Designing a helical minibinder against acylphosphatase

The target is an acylphosphatase from Pseudomonadota, a small enzyme that hydrolyses acyl phosphates. The site is a glycine-rich loop, the arginine- and tryptophan-bearing helix that follows it, and a second loop alongside. The binder has 86 residues in four helices. All structures and binding effects here are computed, with no experimental measurement behind them.

Target sequence: MSVKTVYLKICGRVQGVGFRWWTKRTAKALGGVSGWVRNTEDGGVEVFMRGEEENIERMIAACRRGPLTARVDGITFLPPVIRGFLPDITDGKFDIV

Starting design: SPNEEYREQFLKFLRMIKEIFRKYPDDDERDKAVDDAMVDVAEFFYNNGLVDSKQEFFDFADDVVDKYKGLSQEDLFEILMRRLIQ

In silico complex, binder last:
Amino acid sequence: MSVKTVYLKICGRVQGVGFRWWTKRTAKALGGVSGWVRNTEDGGVEVFMRGEEENIERMIAACRRGPLTARVDGITFLPPVIRGFLPDITDGKFDIV
Amino acid sequence: SPNEEYREQFLKFLRMIKEIFRKYPDDDERDKAVDDAMVDVAEFFYNNGLVDSKQEFFDFADDVVDKYKGLSQEDLFEILMRRLIQ
């Protein structure tokens, strides 16, 4: 049983389409996924999350698809190092930030 | 028939969602409005016995997106309607 932390940048038509609320709902439905999702100024979405590896892989697969109302063109993995520029993860919570 | 009534209501949801994209210029407000509309769709299917839970609707919609990746949003909504309402 291993814990995985990932930081995703999601590109496409992903803002203003319910993406952040869909991400929160998906994390809650899987259970055991903590983290957050936010819009970025360049038009993308970022997801920073931690949980058991199986659940995190399912979240990554979900984010590659996105909700029916979005068009995901791709995702990029970013270093998950927190240096005061990223909101912290609170265990048991998945928040829109 | 009940199926025709369900299809008419689903088409009303589609028009509402399209209007939200036109009406809400702010991404945060539009994001919430789109999600609220999709929750309303899920409640409609649940209340009419077409799915066993609101989450089942979202799981099914996600599966449609996965199977038909690359189609237009309009085509994906049509597939969803045809599969859930016949």
């Amino acid at each position: 049983m291993s814990v995985k932390t990932v930081y995703l940048k999601i590109c496409g038509r992903v803002q203003g389409v319910g993406f952040r609320w869909w991400t929160k709902r998906t994390a809650k439905a899987l259970g055991g996924v903590s983290g957050w999702v936010r819009n970025t100024e360049d038009g993308g979405v970022e997801v920073f999350m931690r949980g058991e590896e199986e659940n995190i892989e399912r979240m990554i697969a979900a984010c590659r698809r996105g909700p029916l109302t979005a068009r995901v063109d791709g995702i990029t993995f970013l270093p998950p190092v927190i240096r005061g520029f990223l909101p912290d993860i609170t265990d048991g919570k998945f928040d829109i930030v | 028939s009940p199926n025709e009534e369900y299809r008419e209501q689903f088409l009303k949801f589609l028009r509402m969602i399209k209007e939200i994209f036109r009406k809400y210029p702010d991404d945060d407000e539009r994001d919430k409005a789109v999600d609220d509309a999709m929750v309303d769709v899920a409640e409609f299917f649940y209340n009419n016995g077409l799915v066993d839970s609101k989450q089942e609707f979202f799981d099914f919609a996600d599966d449609v997106v996965d199977k038909y990746k690359g189609l237009s949003q309009e085509d994906l909504f049509e597939i969803l309607m045809r599969r859930l309402i016949q």

At the outset, binder helix 2 lies across the target's G16–G18 loop and its R20, W21 and R25, while helices 3 and 4 meet target R65, L68 and T69. Substitutions are always in the binder, and each variant is compared with the working design, the best one so far.

1. K32R and V39A alter helix 2, where K32 rests on target W21 and V39 grazes target R25. Predicted affinity falls. The arginine hardly reaches W21 and the alanine has no steady contact, so the loss may reflect thinner packing against the target helix.

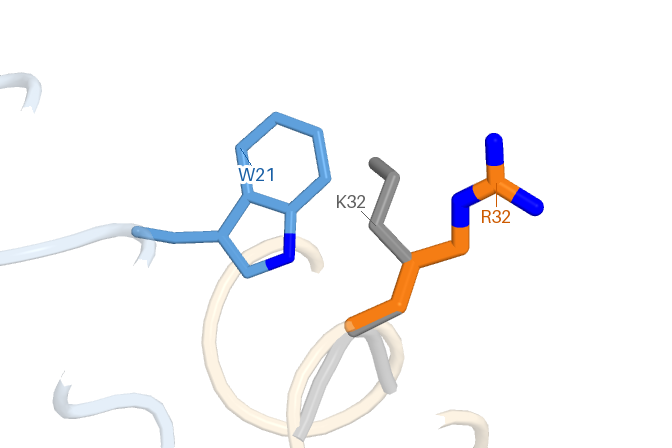
K32R beside target W21, with the old side chain gray, the new one orange and the target blue. Throughout, dashed lines are the polar contacts of just the one model drawn; a bond that most other predictions lack is treated as absent in the text.

2. L76F and L80K change two helix 4 leucines, the first packed against target L68 and the second just brushing it. The predicted effect is strongly negative, and the variant has no reliable docked position. A bulky ring and a charge may each be hard to accommodate beside that target leucine.

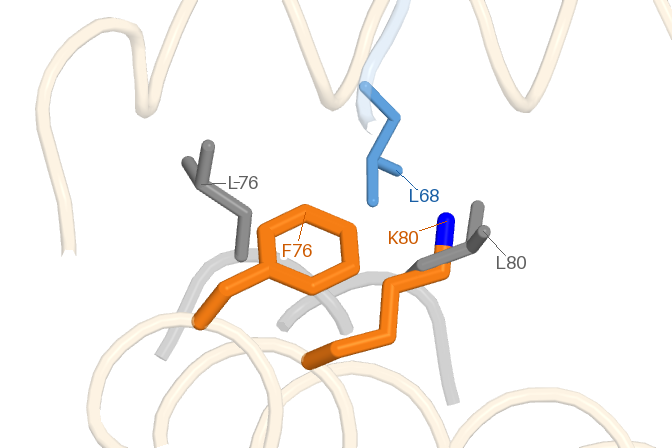
L76F and L80K near target L68, with the variant laid onto the earlier pose.

3. D27E and D35F replace two helix 2 aspartates. D27 lightly touches target Q15, G16, R20 and N39; D35 lies on target W21 and forms a salt bridge with R25. The variant comes out ahead in the prediction and becomes the working design. E27 packs on target Q15, and F35 against W21, W22 and R25. Binder D31 adds hydrogen bonds to the target backbone at R20 and W21, and binder Q55 trades target A29 for a hydrogen bond to R25. Binder D62 loses its bond to target W22, and D66 its salt bridge to target R65. An aromatic ring plausibly suits the two tryptophans better than a carboxylate, though E27 may share the credit.

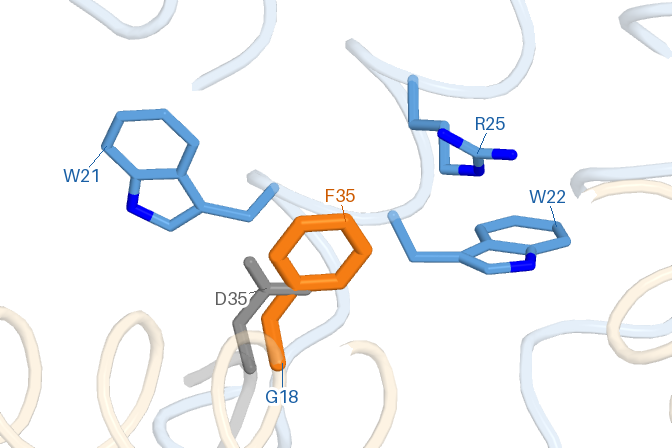
D35F among target G18, W21, W22 and R25.

4. K54M and K69R replace a helix 3 lysine that skims target R25 and a loop lysine bonded to the backbone of target R64. Predicted affinity falls sharply. Both new residues keep those contacts, yet binder D31 loses its two recently gained backbone bonds. The local contacts do not explain why.

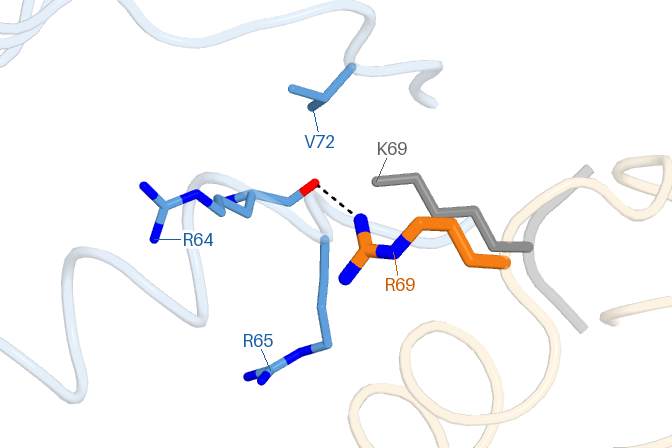
K69R with target R64, R65 and V72.

5. L14V shortens a helix 1 residue with no steady target contact, and K69M replaces the lysine bonded to the target's R64 backbone. The pair is predicted to be highly deleterious, and the placement of the binder becomes uncertain. Methionine cannot make that side-chain bond, but valine could also disturb the binder's own packing.

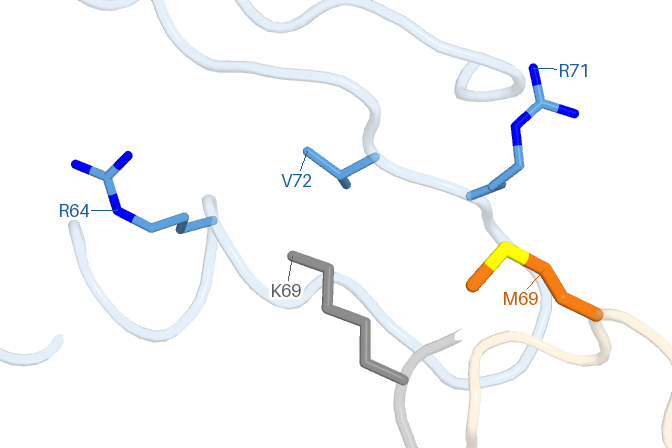
K69M near target R64, R71 and V72, with the variant superposed on the earlier pose.

6. Y46K changes a helix 2 residue off the interface, and Q73S shortens a helix 4 residue that hydrogen-bonds to the backbone of target T69. Predicted affinity rises, and both are carried forward. K46 still has no steady contact, while S73 bonds to target R13 and the L68 backbone. Binder F77 extends its packing to target T69, and the backbone of binder E27 bonds to target R20. The small serine may let helix 4 settle closer to the loop, although its effect is not isolated.

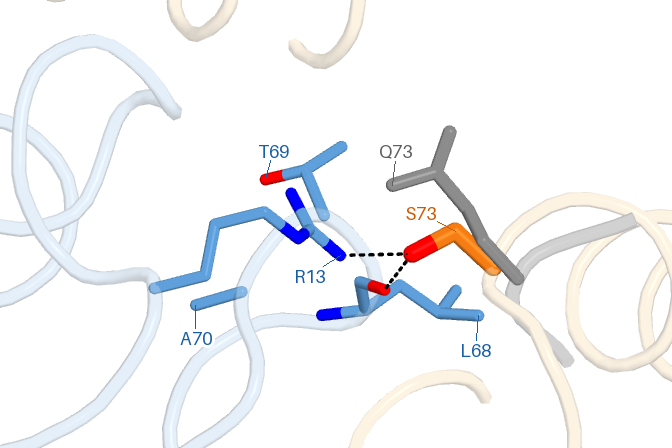
Q73S with target R13, L68, T69 and A70.

7. K54Q comes with F77H; the lysine grazes target R25, and the phenylalanine covers target L68 and T69. The variant falls far behind in the prediction. Q54 bonds to R25, and H77 keeps L68 and bonds to the backbone of target A70, but the binder shifts. Binder M38 moves from target T69 to P67, and binder E27 and D31 each lose a hydrogen bond to target R20. The new contacts apparently do not repay the disturbed seating.

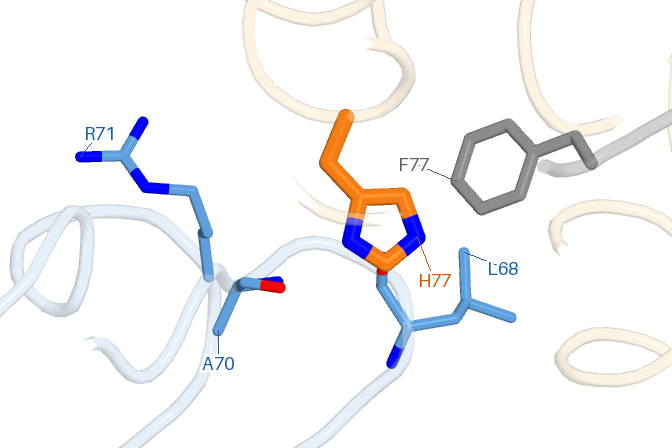
F77H with target L68, A70 and R71, the old binder laid onto the new pose.

8. K54R alters the same lysine near target R25, and L76F enlarges the leucine on target L68. The predicted effect is strongly negative, with no dependable binding mode. L76F has now given this result with two different partners, which suggests that the ring fits poorly here.

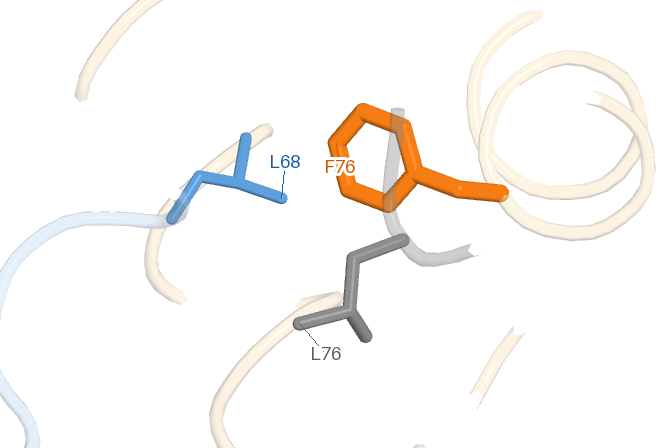
L76F beside target L68, with the variant placed on the earlier pose.

9. V34M and F35R change the middle of helix 2, where V34 sits against target V17, G18 and T69, and F35 against target W21, W22 and R25. Predicted affinity drops steeply, and no well-defined complex emerges. Methionine may crowd a spot suited to valine, and arginine would bring positive charge close to R25.

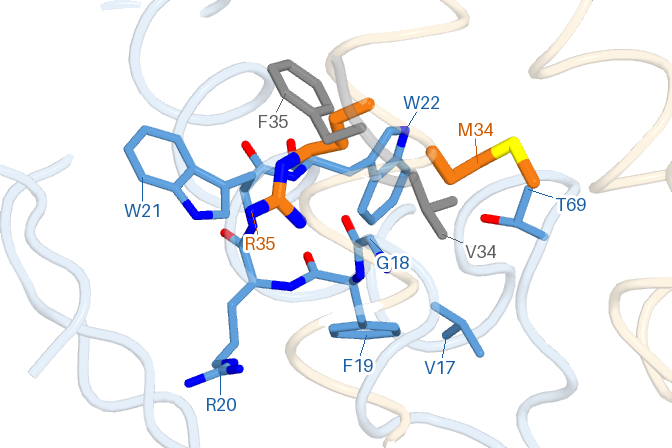
F35R and V34M near target V17 through W22 and T69, with the variant laid onto the earlier pose.

10. R30K replaces an arginine that lies on target G16 and bonds to its backbone, while L71K changes a loop residue with no steady target contact. The prediction puts this variant well behind, by a large margin. Neither lysine holds on to the target. The flat guanidinium may suit the exposed glycine backbone better than an amine does, though losing L71 could also unsettle the binder's loop.

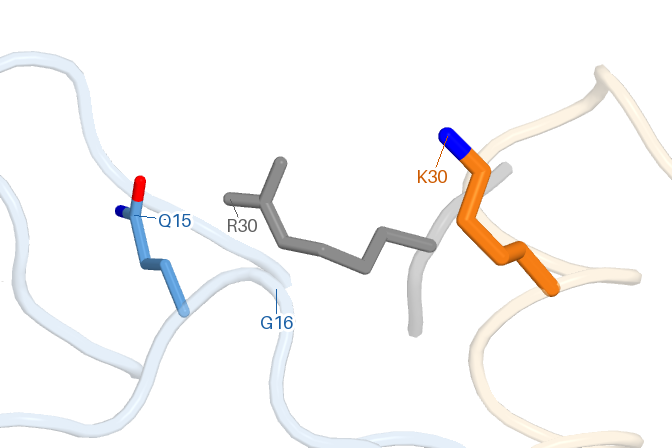
R30K beside target Q15 and G16.

11. D31N and F35N put asparagine at two central positions. D31 bonds to the target backbone from G18 through W21 and pairs with R20, and F35 lies against target W21, W22 and R25. The change is predicted to be severely deleterious, leaving the docking unresolved. This stretch of backbone normally cradles phosphate, so it probably prefers a carboxylate to a neutral amide. The aromatic ring is lost as well, so neither substitution can take all the blame.

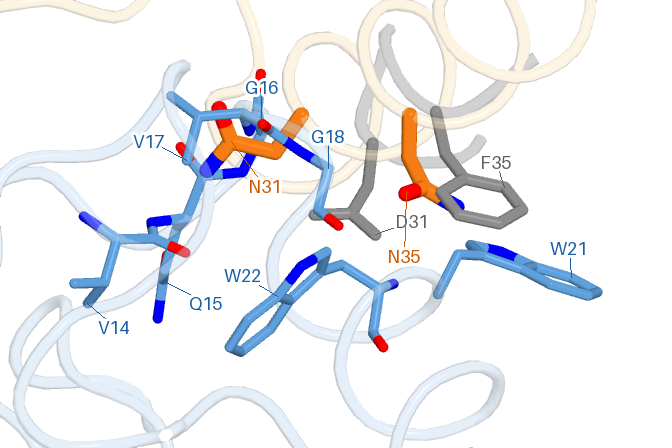
D31N and F35N near target V14 through G18, W21 and W22, with the variant superposed on the earlier pose.

12. F13M changes a helix 1 residue that has no steady target contact, and D66E lengthens a helix 3 aspartate resting on target R65. The predicted effect is positive, making this the working design. E66 forms a salt bridge with R65, and binder A61 now packs on target L68. The extra methylene probably brings the carboxylate within better reach, though M13, still off the interface, could help indirectly.

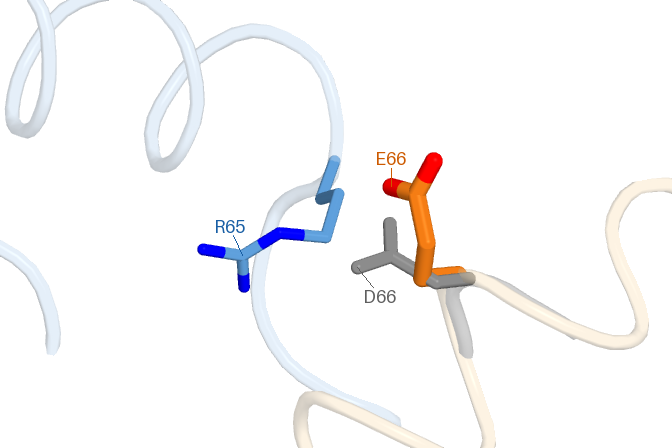
D66E beside target R65.

13. K69M and L76R replace a lysine that by now has no steady target contact and the leucine on target L68. Predicted affinity falls a long way. M69 finds target R71, but R76 leaves L68, as do binder A61 and S73, and binder V65 loses target R65. A charge in this hydrophobic cluster may loosen the whole patch.

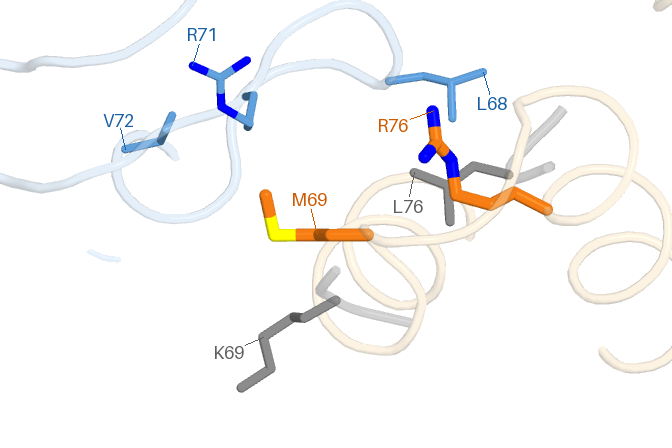
L76R and K69M with target L68, R71 and V72.

14. D28N neutralizes an aspartate paired with target R20, and F77Q replaces the ring over target L68 and T69. Together they are predicted to be strongly deleterious. N28 keeps only a hydrogen bond to R20, and Q77 makes no steady contact. Binder D31 loses its bonds to the target's R20 and W21 backbone, and binder M38 leaves T69. Weaker charge pairing and lost hydrophobic cover could both contribute.

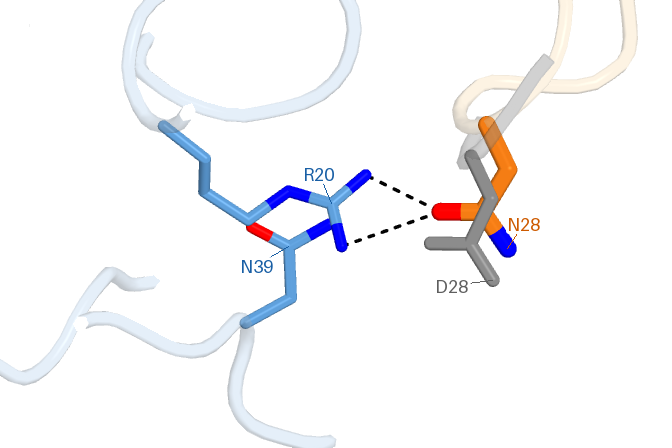
D28N with target R20 and N39.

15. R30K is now paired with F35H, changing the residues on target G16 and on target W21, W22 and R25. The variant comes out far behind in the prediction. K30 touches G16 without the backbone bond, while H35 keeps all three neighbours. The missing bond may matter, and a smaller, more polar ring may gain less from the same contacts.

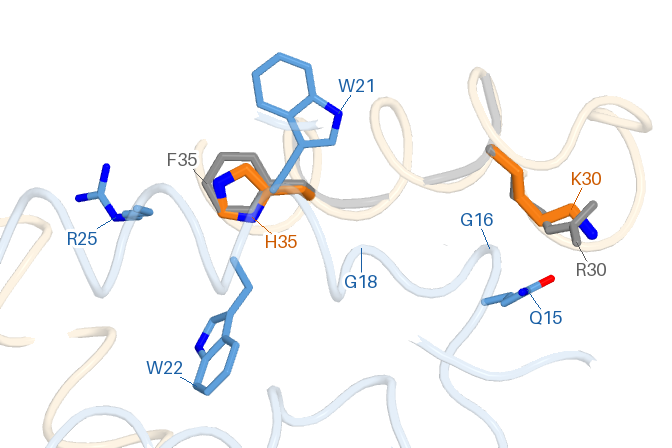
F35H and R30K with target Q15, G16, G18, W21, W22 and R25.

16. E66R reverses the charge paired with target R65, and F77Y adds a hydroxyl to the ring on target L68 and T69. Predicted affinity falls heavily, and the binder cannot be placed with confidence. Repulsion between the two arginines is a likely cause, though the hydroxyl may also fit badly.

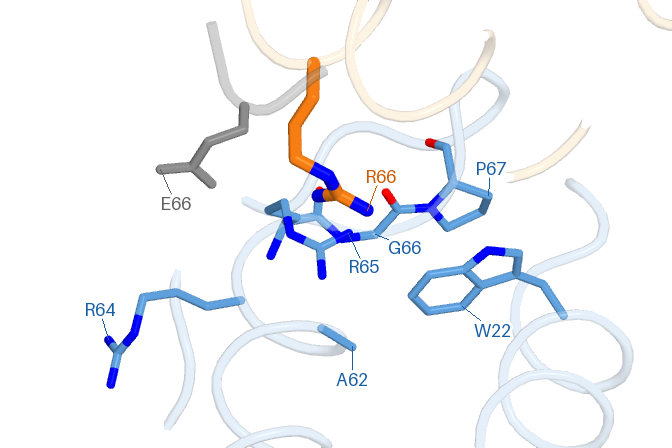
E66R near target W22, A62 and R64 through P67, with the variant laid onto the earlier pose.

17. R15A in helix 1 and F45L in helix 2 shrink residues that have no steady target contact. They are predicted to be neutral, and the working design stays. Both positions remain off the interface, which probably explains the tolerance.

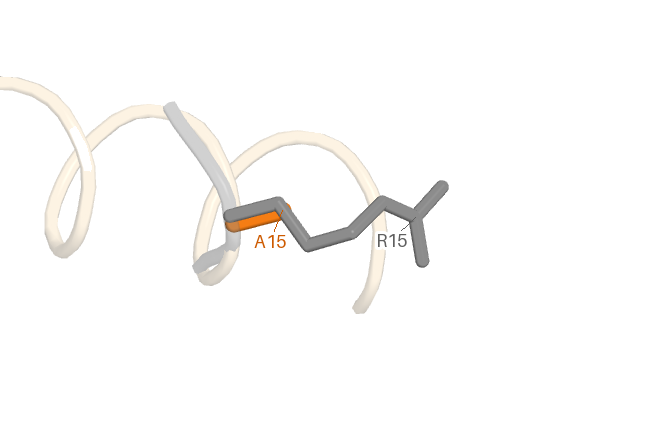
R15A, with no target residue close enough to be drawn.

18. A61G removes a methyl group packed on target L68, and R82N changes a helix 4 residue with no steady target contact. Predicted affinity is essentially unchanged, and neither is kept. G61 only brushes L68 and N82 stays clear, suggesting that the alanine's contact is a minor one.

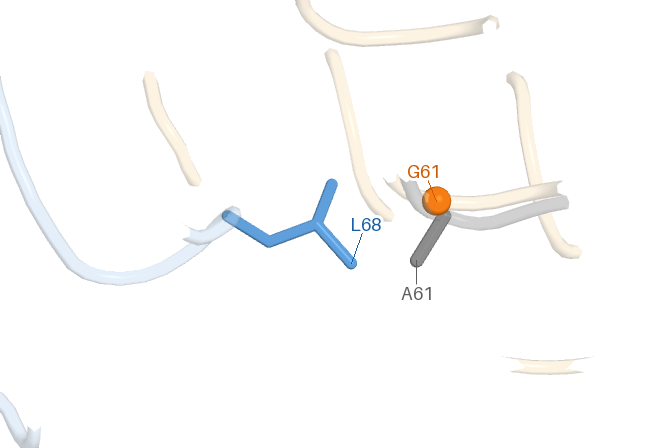
A61G beside target L68.

The best design is that of variant 12, which carries F13M, D27E, D35F, Y46K, D66E and Q73S. It comes out far ahead of the starting design in the prediction, and its interface is modelled with confidence.

Final design: SPNEEYREQFLKMLRMIKEIFRKYPDEDERDKAVFDAMVDVAEFFKNNGLVDSKQEFFDFADDVVEKYKGLSSEDLFEILMRRLIQ

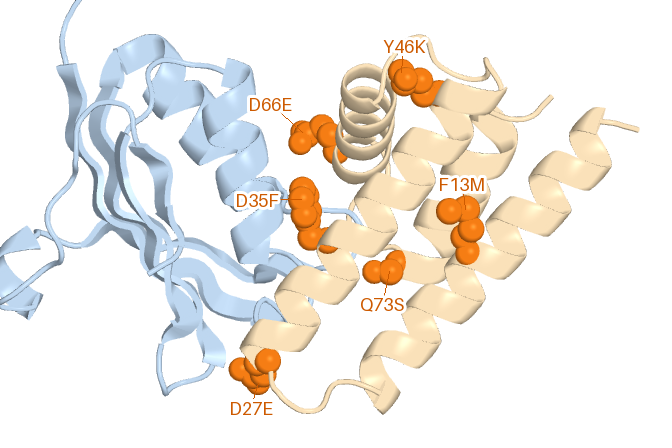
The whole final complex, with the target pale blue, the binder pale orange and the side chains that differ from the start as orange spheres.

Because substitutions came in pairs, the preferences at single positions are inferences. At the glycine-rich loop, the predictions favor a carboxylate at binder position 31, held by the target's G18–W21 backbone, with D28 also pairing with target R20. Around it, they favor R30 on target G16, E27 on target Q15 and a compact V34 between the two target loops. Target W21 and W22 appear to want a nonpolar aromatic ring at binder position 35, with K32 alongside.

On the other side of the site, the predictions favor acids facing target R65, here binder D62 and E66. Target L68 and T69 are best served by hydrophobic cover from binder M38, V65, L76 and F77, with a small serine at 73 bonding to the loop backbone. The changes to avoid are neutralizing the acids near target R20, placing positive charge opposite target R25 or R65, putting bulk or charge at binder position 76, and making position 35 or 77 more polar.